# Mutating a nanobody against a YncE family protein

The target is a YncE family protein from Bacillus cereus, possibly a single domain of it.

Target sequence: MAYVTHQNTYNVSIIDTSTNMVTTTVTVGTQPSGVAITPDGSLAYVVNRISNNVSVIDTSTNMVTTTVTVGDGPRGVAITPDGLFAYVTNQYSNNVSVIDTSSNTVIATVLVDSRPAGIAIK

Starting nanobody, numbered sequentially along the chain: QVQLQESGGGLVQAGGSLRLSCAASGSTSSINAMGWYRQAPGKEREFVAGISSRGWTDYADSVKGRFTISRDNDTVYLQMNSLKPEDTAVYYCAADVQRLTPPPTIEIYWGQGTQVTVSS

A model of the two together, with the target as the first chain:
């Protein structure tokens, strides 16, 4: 399954990769942008730029189970290889929120230089 | 249980200005963001501008420098300057609303829409 954000909406489309057809849409927040999936495939983290939060989607049900408030204008998200943490770049507050994926709470906020955008974690 | 009422649409000549208003009522304390979308005949609804509950804003590239979104309490405004015929559409106000009971998901509420027509 592929999870596709739509920047001009508030939806995520879910594509069945065996048929290349959209099967479901999931409502998230305003201006979804970044999306990342935990290594075990169980959760998807969708960044909502204008809502200043992250929607957490249970991939077995395709339902949002929680929403995590982060900094201003979040854009990118990446999940650590062990699946324990999600890092969200907050473009307009010049920091990165670190989310504990077991509790879905922000446990740290890391200051960075202005307007961080994309993020990847080795 | 958020209701949105748009106003301010109408007919204007190219180069002119209009100001749209969207008044929110009901359970407005749970609104995370409000914004404007537009839909021209035969086209998909597209994002125009949004404002977060913390006050920062974003715009579609096609309107940057011409449109300004602002908020006063539960009313959101869209100042539209230097209007072009391409801006002709029905303009919809939207609000994303945090559910107060589990699961803490987002619901999107829409207004009825207001017609903006820009003549050449």
């Amino acid at each position: 399954m592929a999870y596709v954000t739509h920047q001009n909406t508030y939806n995520v489309s879910i594509i069945d990769t065996s048929t290349n057809m959209v099967t479901t849409t999931v409502t998230v927040g305003t201006q979804p942008s970044g999306v990342a999936i935990t290594p075990d495939g169980s959760l998807a983290y969708v960044v909502n730029r204008i809502s200043n939060n992250v929607s957490v989607i249970d991939t077995s049900t395709n339902m949002v189970t929680t929403t995590v408030t982060v900094g201003d204008g979040p854009r990118g998200v990446a999940i650590t290889p062990d699946g324990l943490f999600a890092y969200v770049t907050n473009q307009y507050s010049n920091n990165v929120s670190v989310i504990d994926t077991s509790s879905n709470t922000v446990i740290a906020t890391v200051l960075v230089d202005s307007r961080p955008a994309g993020i990847a974690i080795k | 249980q958020v209701q949105l009422q748009e106003s301010g649409g109408g007919l204007v000549q190219a180069g002119g200005s209009l100001r749209l208003s969207c008044a929110a009522s009901g359970s407005t304390s749970s609104i995370n963001a409000m914004g404007w979308y537009r839909q021209a005949p035969g086209k998909e609804r597209e994002f125009v501008a949004g404002i977060s509950s913390r006050g920062w804003t974003d715009y579609a590239d096609s309107v940057k420098g011409r449109f300004t979104i602002s908020r006063d309490n539960d009313t959101v405004y869209l100042q539209m300057n230097s209007l072009k015929p391409e801006d002709t559409a029905v303009y919809y106000c939207a609000a994303d609303v945090q559910r107060l009971t589990p699961p803490p998901t987002i619901e999107i509420y829409w207004g009825q829409g207001t017609q903006v027509t820009v003549s050449s």

All structures and outcomes here come from computer predictions of the complex and its interface, not from measurements.

## The binder's loops along the target surface

Problem. Binder Arg54, in CDR2, forms a salt bridge with target Asp72, hydrogen bonds to the backbone of Val70 and Gly71, and rests against Asn52. What does R54L do?

Solution. The candidate is expected to be a weaker binder, and the parent sequence stays. No reliable complex is predicted. Leucine offers neither charge nor side-chain hydrogen bonds, which probably matters at this polar site.

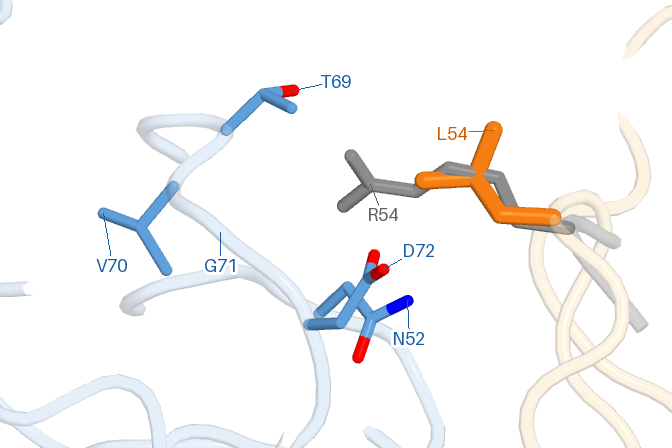
R54L beside target Asn52, Val70, Gly71 and Asp72, with the old side chain gray, the new one orange and target residues blue. Here and below, any dashes link polar atoms that lie close in one sampled model; the description keeps to bonds found in a majority of the models.

Problem. In CDR3, binder Thr105 only grazes target Val64. How does T105P fare?

Solution. This is a predicted gain, and it becomes the parent sequence. Pro105 lies against target Val64, Thr66 and Thr67. Binder Pro104 leaves Thr66, Ile106 leaves Val28, and Arg54 loses its bond to Gly71. Proline's ring probably suits the methyl groups of this strand and may stiffen the loop.

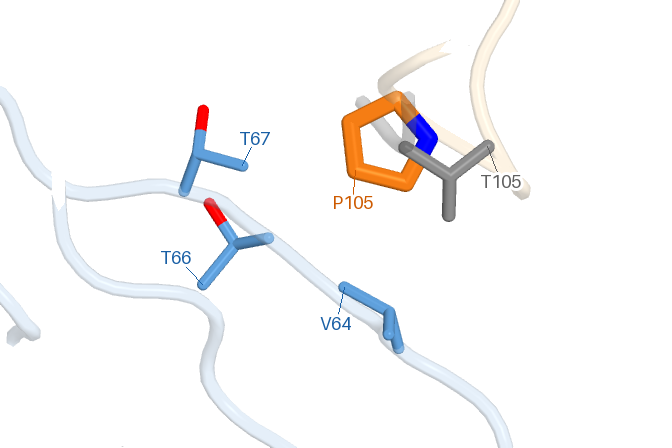
T105P with target Val64, Thr66 and Thr67.

Problem. Binder Ser52, in CDR2, contacts target Ile50, while Asp96, in CDR3, hydrogen bonds to target Thr30, including its backbone, and Ser51. What follows from S52T with D96Y?

Solution. A large predicted loss results, with no dependable binding pose, so the parent sequence stands. Tyrosine may be too bulky to reproduce the carboxylate's hydrogen bonds, although threonine's added methyl could also contribute.

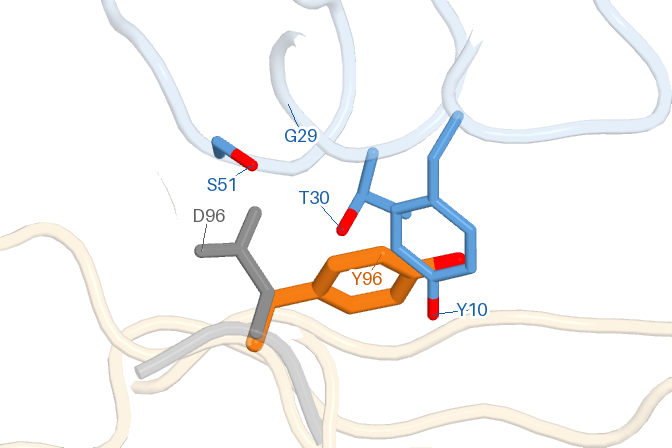
D96Y, overlaid on the parent's pose, with target Tyr10, Gly29, Thr30 and Ser51.

Problem. Binder Ala33, in CDR1, sits against target Thr30 and Ile50. What is the effect of A33I?

Solution. The candidate is a far poorer predicted binder and is dropped. It cannot be placed confidently on the target. Alanine probably fills the available space, leaving little room for a larger side chain.

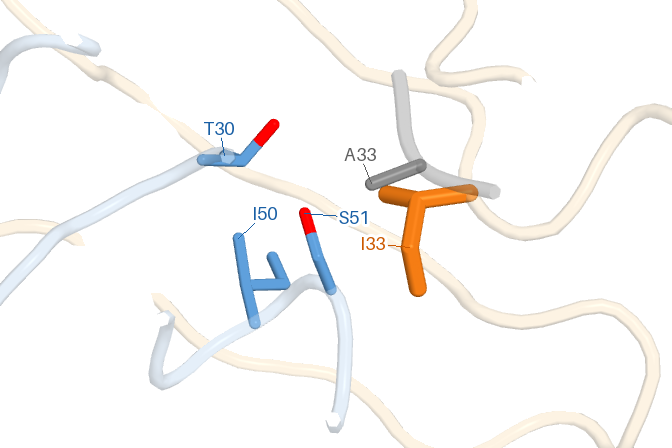
A33I near target Thr30, Ile50 and Ser51.

Problem. In CDR3, binder Arg99 has no consistent target contact, and Pro105 covers target Val64, Thr66 and Thr67. How do R99L and P105T perform together?

Solution. They bring a predicted loss and are not kept. The pose becomes uncertain. Undoing the earlier proline mutation is a plausible cause, but an effect of Leu99 cannot be excluded.

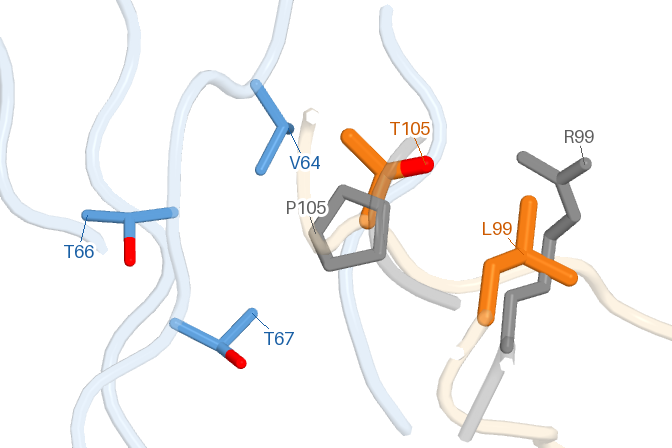
P105T and R99L, with target Val64, Thr66 and Thr67.

## Around the target's Tyr10 and Thr30

Problem. Binder Asp96 hydrogen bonds to target Ser51 and to both the side chain and backbone of Thr30. What happens with D96E?

Solution. The candidate is expected to be a stronger binder and becomes the parent sequence. Glu96 keeps the same partners. Binder Asn32 gains a hydrogen bond to the target's Ser51 backbone, the Phe47 backbone bonds to target Asn8, and Ile106 shifts from Thr67 to Val28. Ala33 loses target Ile50. The longer side chain may preserve the carboxylate's bonds while letting neighbors settle more favorably.

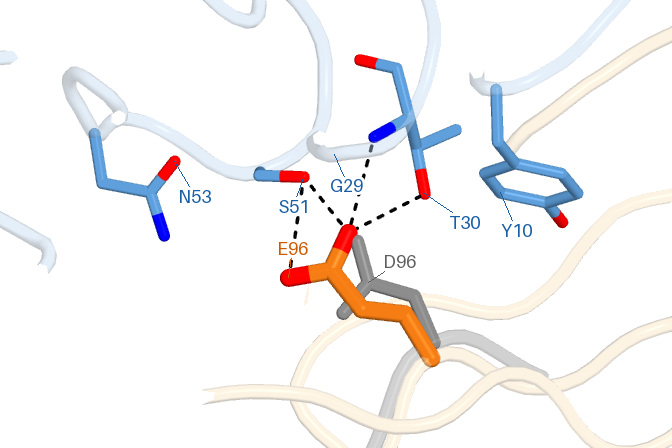
D96E with target Tyr10, Gly29, Thr30, Ser51 and Asn53.

Problem. In CDR3, binder Ala94 contacts target Tyr10, and Ile106 contacts target Val28. Where do A94P and I106T lead?

Solution. The pair gives a predicted gain, and both enter the parent sequence. Pro94 still meets Tyr10, while Thr106 only brushes Val28 and Thr67. Binder Gln98 gains a hydrogen bond to target Thr67, and Tyr37 loses one to Tyr10. A change in loop shape may be responsible, but neither mutation can be credited alone.

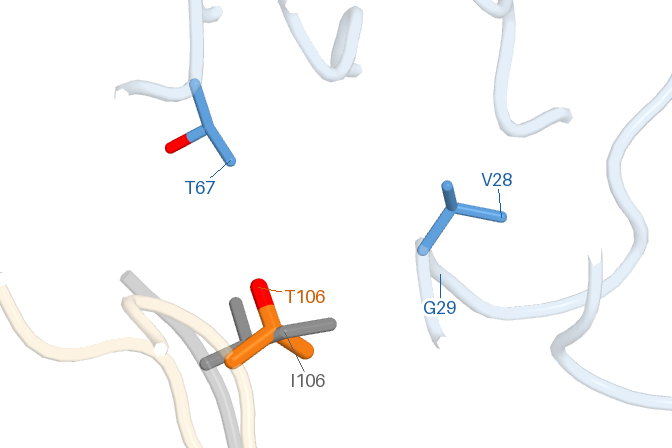
I106T near target Val28, Gly29 and Thr67.

Problem. Binder Gly50, in CDR2, makes only glancing contact with target Ile50. What does G50M do?

Solution. A much weaker binder is expected, so the parent sequence stays. Met50 reaches target Tyr10 and Thr30, and binder Tyr37 bonds to the Asn8 backbone. However, binder Phe47 loses target Ile50, and Arg54 loses its bonds to Val70 and Gly71. The long, nonpolar side chain may displace its neighbors without supplying a good hydrogen bond in return.

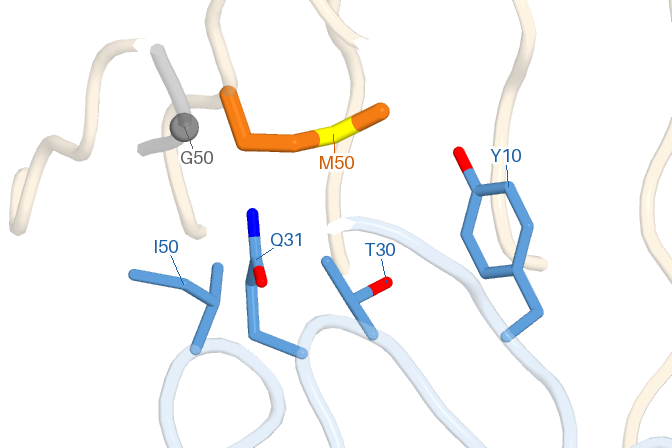
G50M with target Tyr10, Thr30, Gln31 and Ile50.

Problem. Binder Trp56, in CDR2, lies against target Arg49, Ile50, Gly73 and Tyr92, and Glu96 hydrogen bonds to target Thr30 and Ser51. How do W56V and E96Y fare?

Solution. The predicted loss is large, and both are discarded. No trustworthy pose emerges. The candidate gives up a broad aromatic surface and a carboxylate, and either could matter. Tyr96 has again appeared in a much poorer predicted binder, though never as the only mutation.

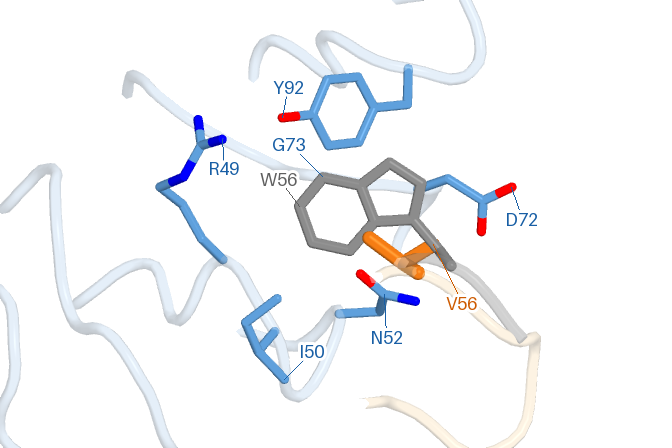
W56V with target Arg49, Ile50, Asn52, Asp72, Gly73 and Tyr92.

## CDR2 and its neighboring loops

Problem. Binder Arg54 pairs with target Asp72, touches Asn52 and bonds to the Val70 and Gly71 backbone. What comes of R54Y?

Solution. This candidate is a poorer predicted binder and is set aside. Tyr54 finds no consistent target contact. As with leucine, the missing positive charge is a likely cause, and tyrosine's hydroxyl apparently cannot compensate.

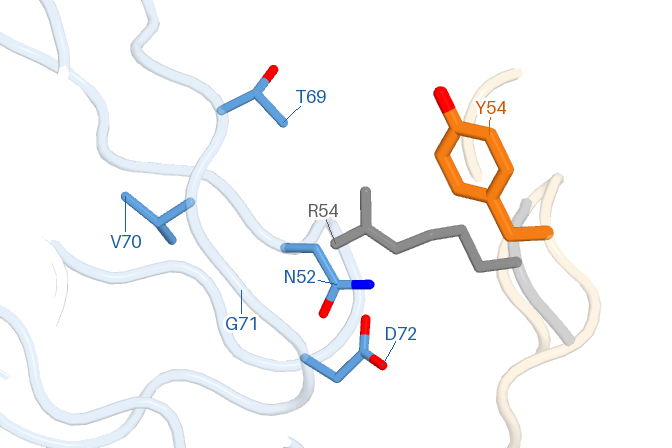
R54Y near target Asn52, Val70, Gly71 and Asp72.

Problem. Binder Gly50 skims target Ile50, and binder Ser52 rests against the same residue. What is the result of G50N with S52G?

Solution. A better predicted binder results, and it becomes the parent sequence. Asn50 contacts target Thr30 and Ile50 and hydrogen bonds to Gln31, while Gly52 only grazes Ile50.

Elsewhere, binder Ala33 meets Thr30, Tyr37 bonds to the Asn8 backbone, and Trp56 bonds to Asp72. Binder Phe47 loses Gln31 and Ile50, and Arg54 loses its Gly71 bond. A compact amide may suit this partly polar site better than methionine, though Gly52 could also help by freeing the loop.

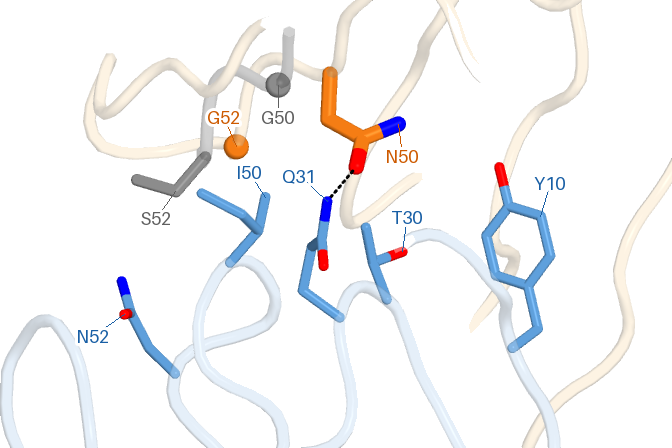
G50N and S52G with target Tyr10, Thr30, Gln31, Ile50 and Asn52.

Problem. Binder Pro102, in CDR3, makes no lasting contact with the target. What does P102R do?

Solution. Predicted binding is essentially unchanged, and the parent sequence is retained. Arg102 finds no steady partner either, probably because this position lies away from the interface.

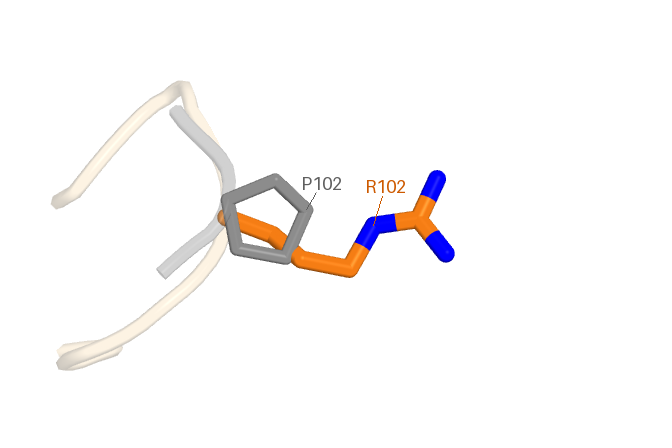
P102R, with no target residue near enough to be drawn.

Problem. Binder Ile51, in CDR2, has only marginal contact with target Ile50. How does I51P fare?

Solution. It causes a large predicted loss and is not kept. Pro51 remains marginal. Binder Ser53 gains hydrogen bonds to target Asn52 and Asp72, and Phe47 regains Gln31. Meanwhile, binder Ala33 and Asn50 leave Thr30, and Tyr37 loses its Asn8 bond. Proline lacks a backbone NH and may distort the strand that supports CDR2.

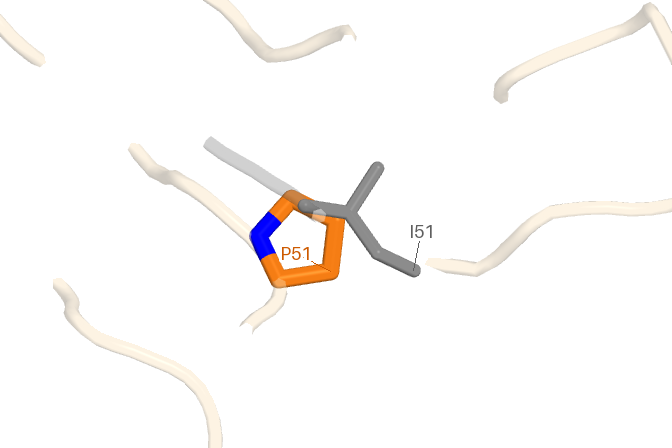
I51P, with no target residue within drawing range.

Problem. Binder Ala33 contacts target Thr30. Binder Asp58, in CDR2, forms a salt bridge with target Arg49, hydrogen bonds to Gln31 and touches Ile50. What follows from A33E with D58N?

Solution. The candidate is expected to be a far weaker binder, so the parent sequence stands. Its position on the target is unresolved. Glu33 may crowd the site, as isoleucine seemed to, and neutral Asn58 cannot form a salt bridge. Their effects cannot be separated.

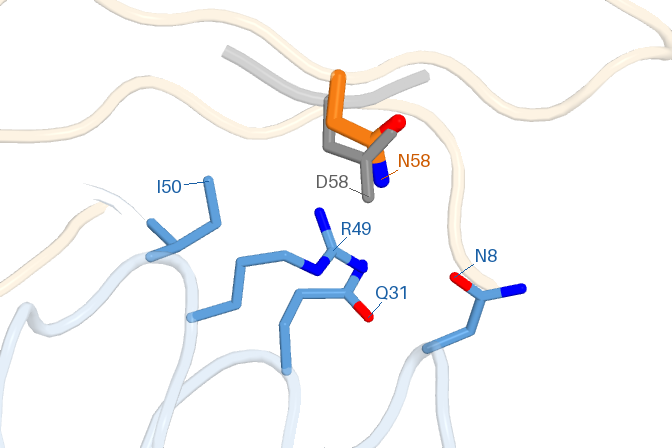
D58N, superimposed on the parent's pose, with target Asn8, Gln31, Arg49 and Ile50.

## The target's Val64 strand and Asp72 loop

Problem. Binder Pro105 spans target Val64 through Thr67, and Ile108, also in CDR3, contacts target Tyr10 and Thr27. What do P105S and I108V do?

Solution. Together they make a poorer predicted binder and are dropped. Ser105 has no steady contact, and Val108 keeps Tyr10 but loses Thr27, although binder Glu96 gains target Gly29. Both replacements offer less nonpolar surface, which probably loosens the fit of CDR3.

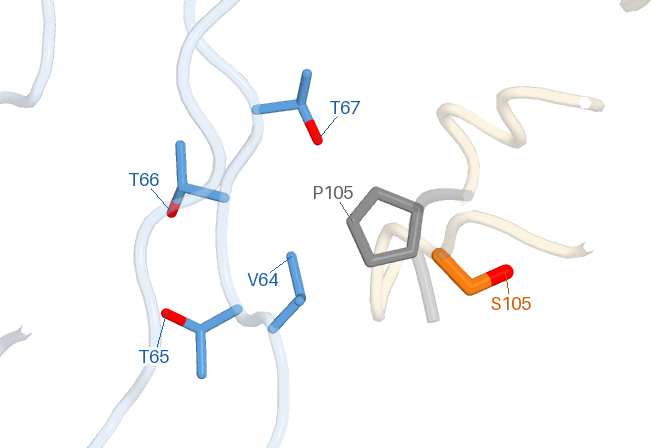
P105S beside target Val64, Thr65, Thr66 and Thr67.

Problem. Binder Trp56 hydrogen bonds to target Asp72 and lies against both it and Tyr92, while Pro94 contacts target Tyr10. How do W56R and P94L perform?

Solution. The outcome is a large predicted loss, and the parent sequence stays. Arg56 forms a salt bridge with Asp72 and touches target Ile50 and Tyr92, while Leu94 keeps Tyr10. However, binder Arg54 loses its own salt bridge, Asn50 loses its Gln31 bond, and Pro105 leaves Thr65. The arginines may compete for Asp72, or leucine may disturb the base of CDR3.

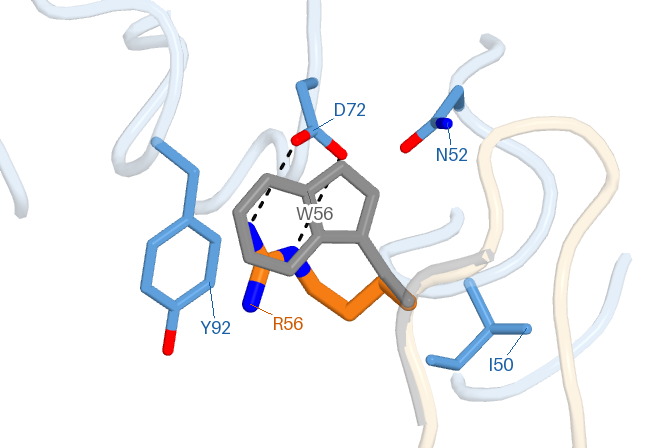
W56R with target Ile50, Asn52, Asp72 and Tyr92.

Problem. Binder Trp56 contacts target Tyr92 and bonds to Asp72, and binder Thr57 just brushes target Ile50. What is the effect of W56Y with T57M?

Solution. Predicted binding stays about level, and the parent sequence is kept. Tyr56 reproduces tryptophan's contacts, and Met57 remains peripheral. Either aromatic side chain seems able to provide a flat surface and a hydrogen bond donor here.

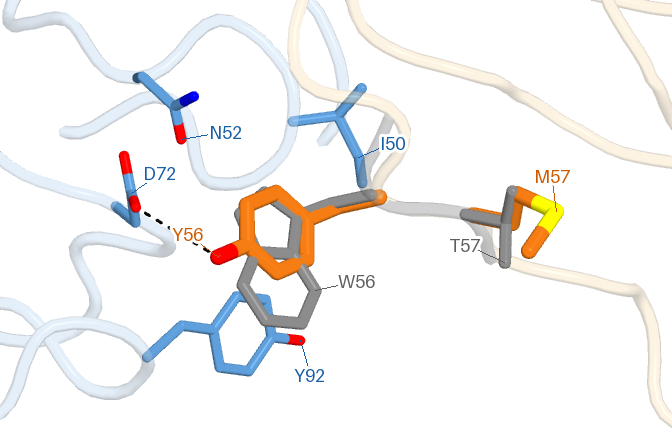
W56Y and T57M with target Ile50, Asn52, Asp72 and Tyr92.

Problem. In the current parent sequence, binder Arg54 forms a salt bridge with target Asp72. What does R54P do?

Solution. A much weaker binder is expected, and the mutation is discarded. Pro54 only grazes target Asn52 and Asp72. Binder Phe47 and Asn50 settle against Gln31 and the Ser53 backbone bonds to Asn52, but Asp58 leaves target Ile50. Proline removes the charge, as leucine and tyrosine do, and may also strain the CDR2 turn.

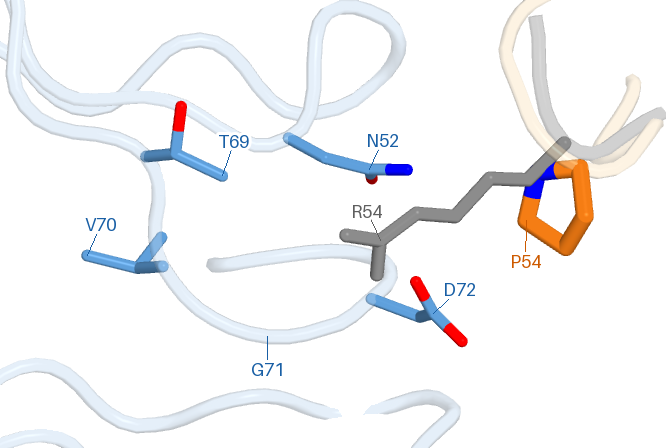
R54P near target Asn52, Val70, Gly71 and Asp72.

## What this target wants from a binder

The best candidate carries G50N, S52G, A94P, D96E, T105P and I106T. It is expected to be a much stronger binder than the starting nanobody, although its predicted interface is only moderately confident.

Final sequence: QVQLQESGGGLVQAGGSLRLSCAASGSTSSINAMGWYRQAPGKEREFVANIGSRGWTDYADSVKGRFTISRDNDTVYLQMNSLKPEDTAVYYCPAEVQRLTPPPPTEIYWGQGTQVTVSS

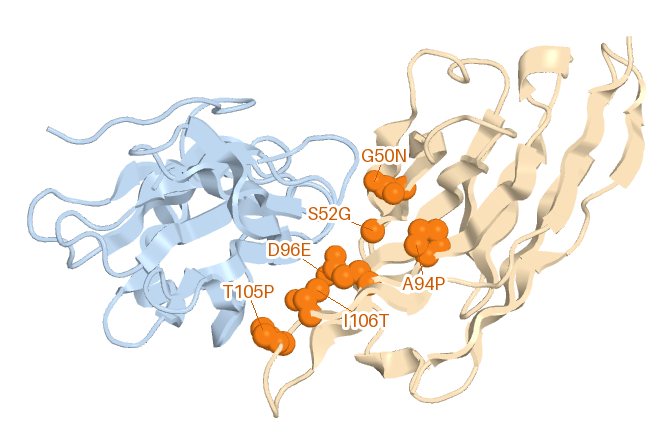
The final complex, with the target pale blue, the binder pale orange and side chains that differ from the start as orange spheres.

The predictions favor complementary charges in CDR2, with binder Arg54 facing target Asp72 and Asp58 facing target Arg49. Between them, position 56 appears to suit an aromatic hydrogen bond donor, tryptophan or tyrosine, against target Asp72 and Tyr92.

Around target Thr30, they favor a small residue at binder position 33 and a carboxylate at 96, preferably glutamate, which also bonds to target Ser51. Binder Asn50, accompanied by Gly52, adds a hydrogen bond to target Gln31.

Nonpolar contacts carry much of the rest. Proline is favored at binder position 105, along target Val64 through Thr67, and binder Tyr37, Pro94, Ile108 and Trp110 surround target Tyr10.

The predictions disfavor uncharged replacements at binder position 54, isoleucine at 33, methionine at 50 and proline at 51. Tyrosine at 96, glutamate at 33, asparagine at 58 and valine or arginine at 56 also look risky, though each appears only alongside another mutation.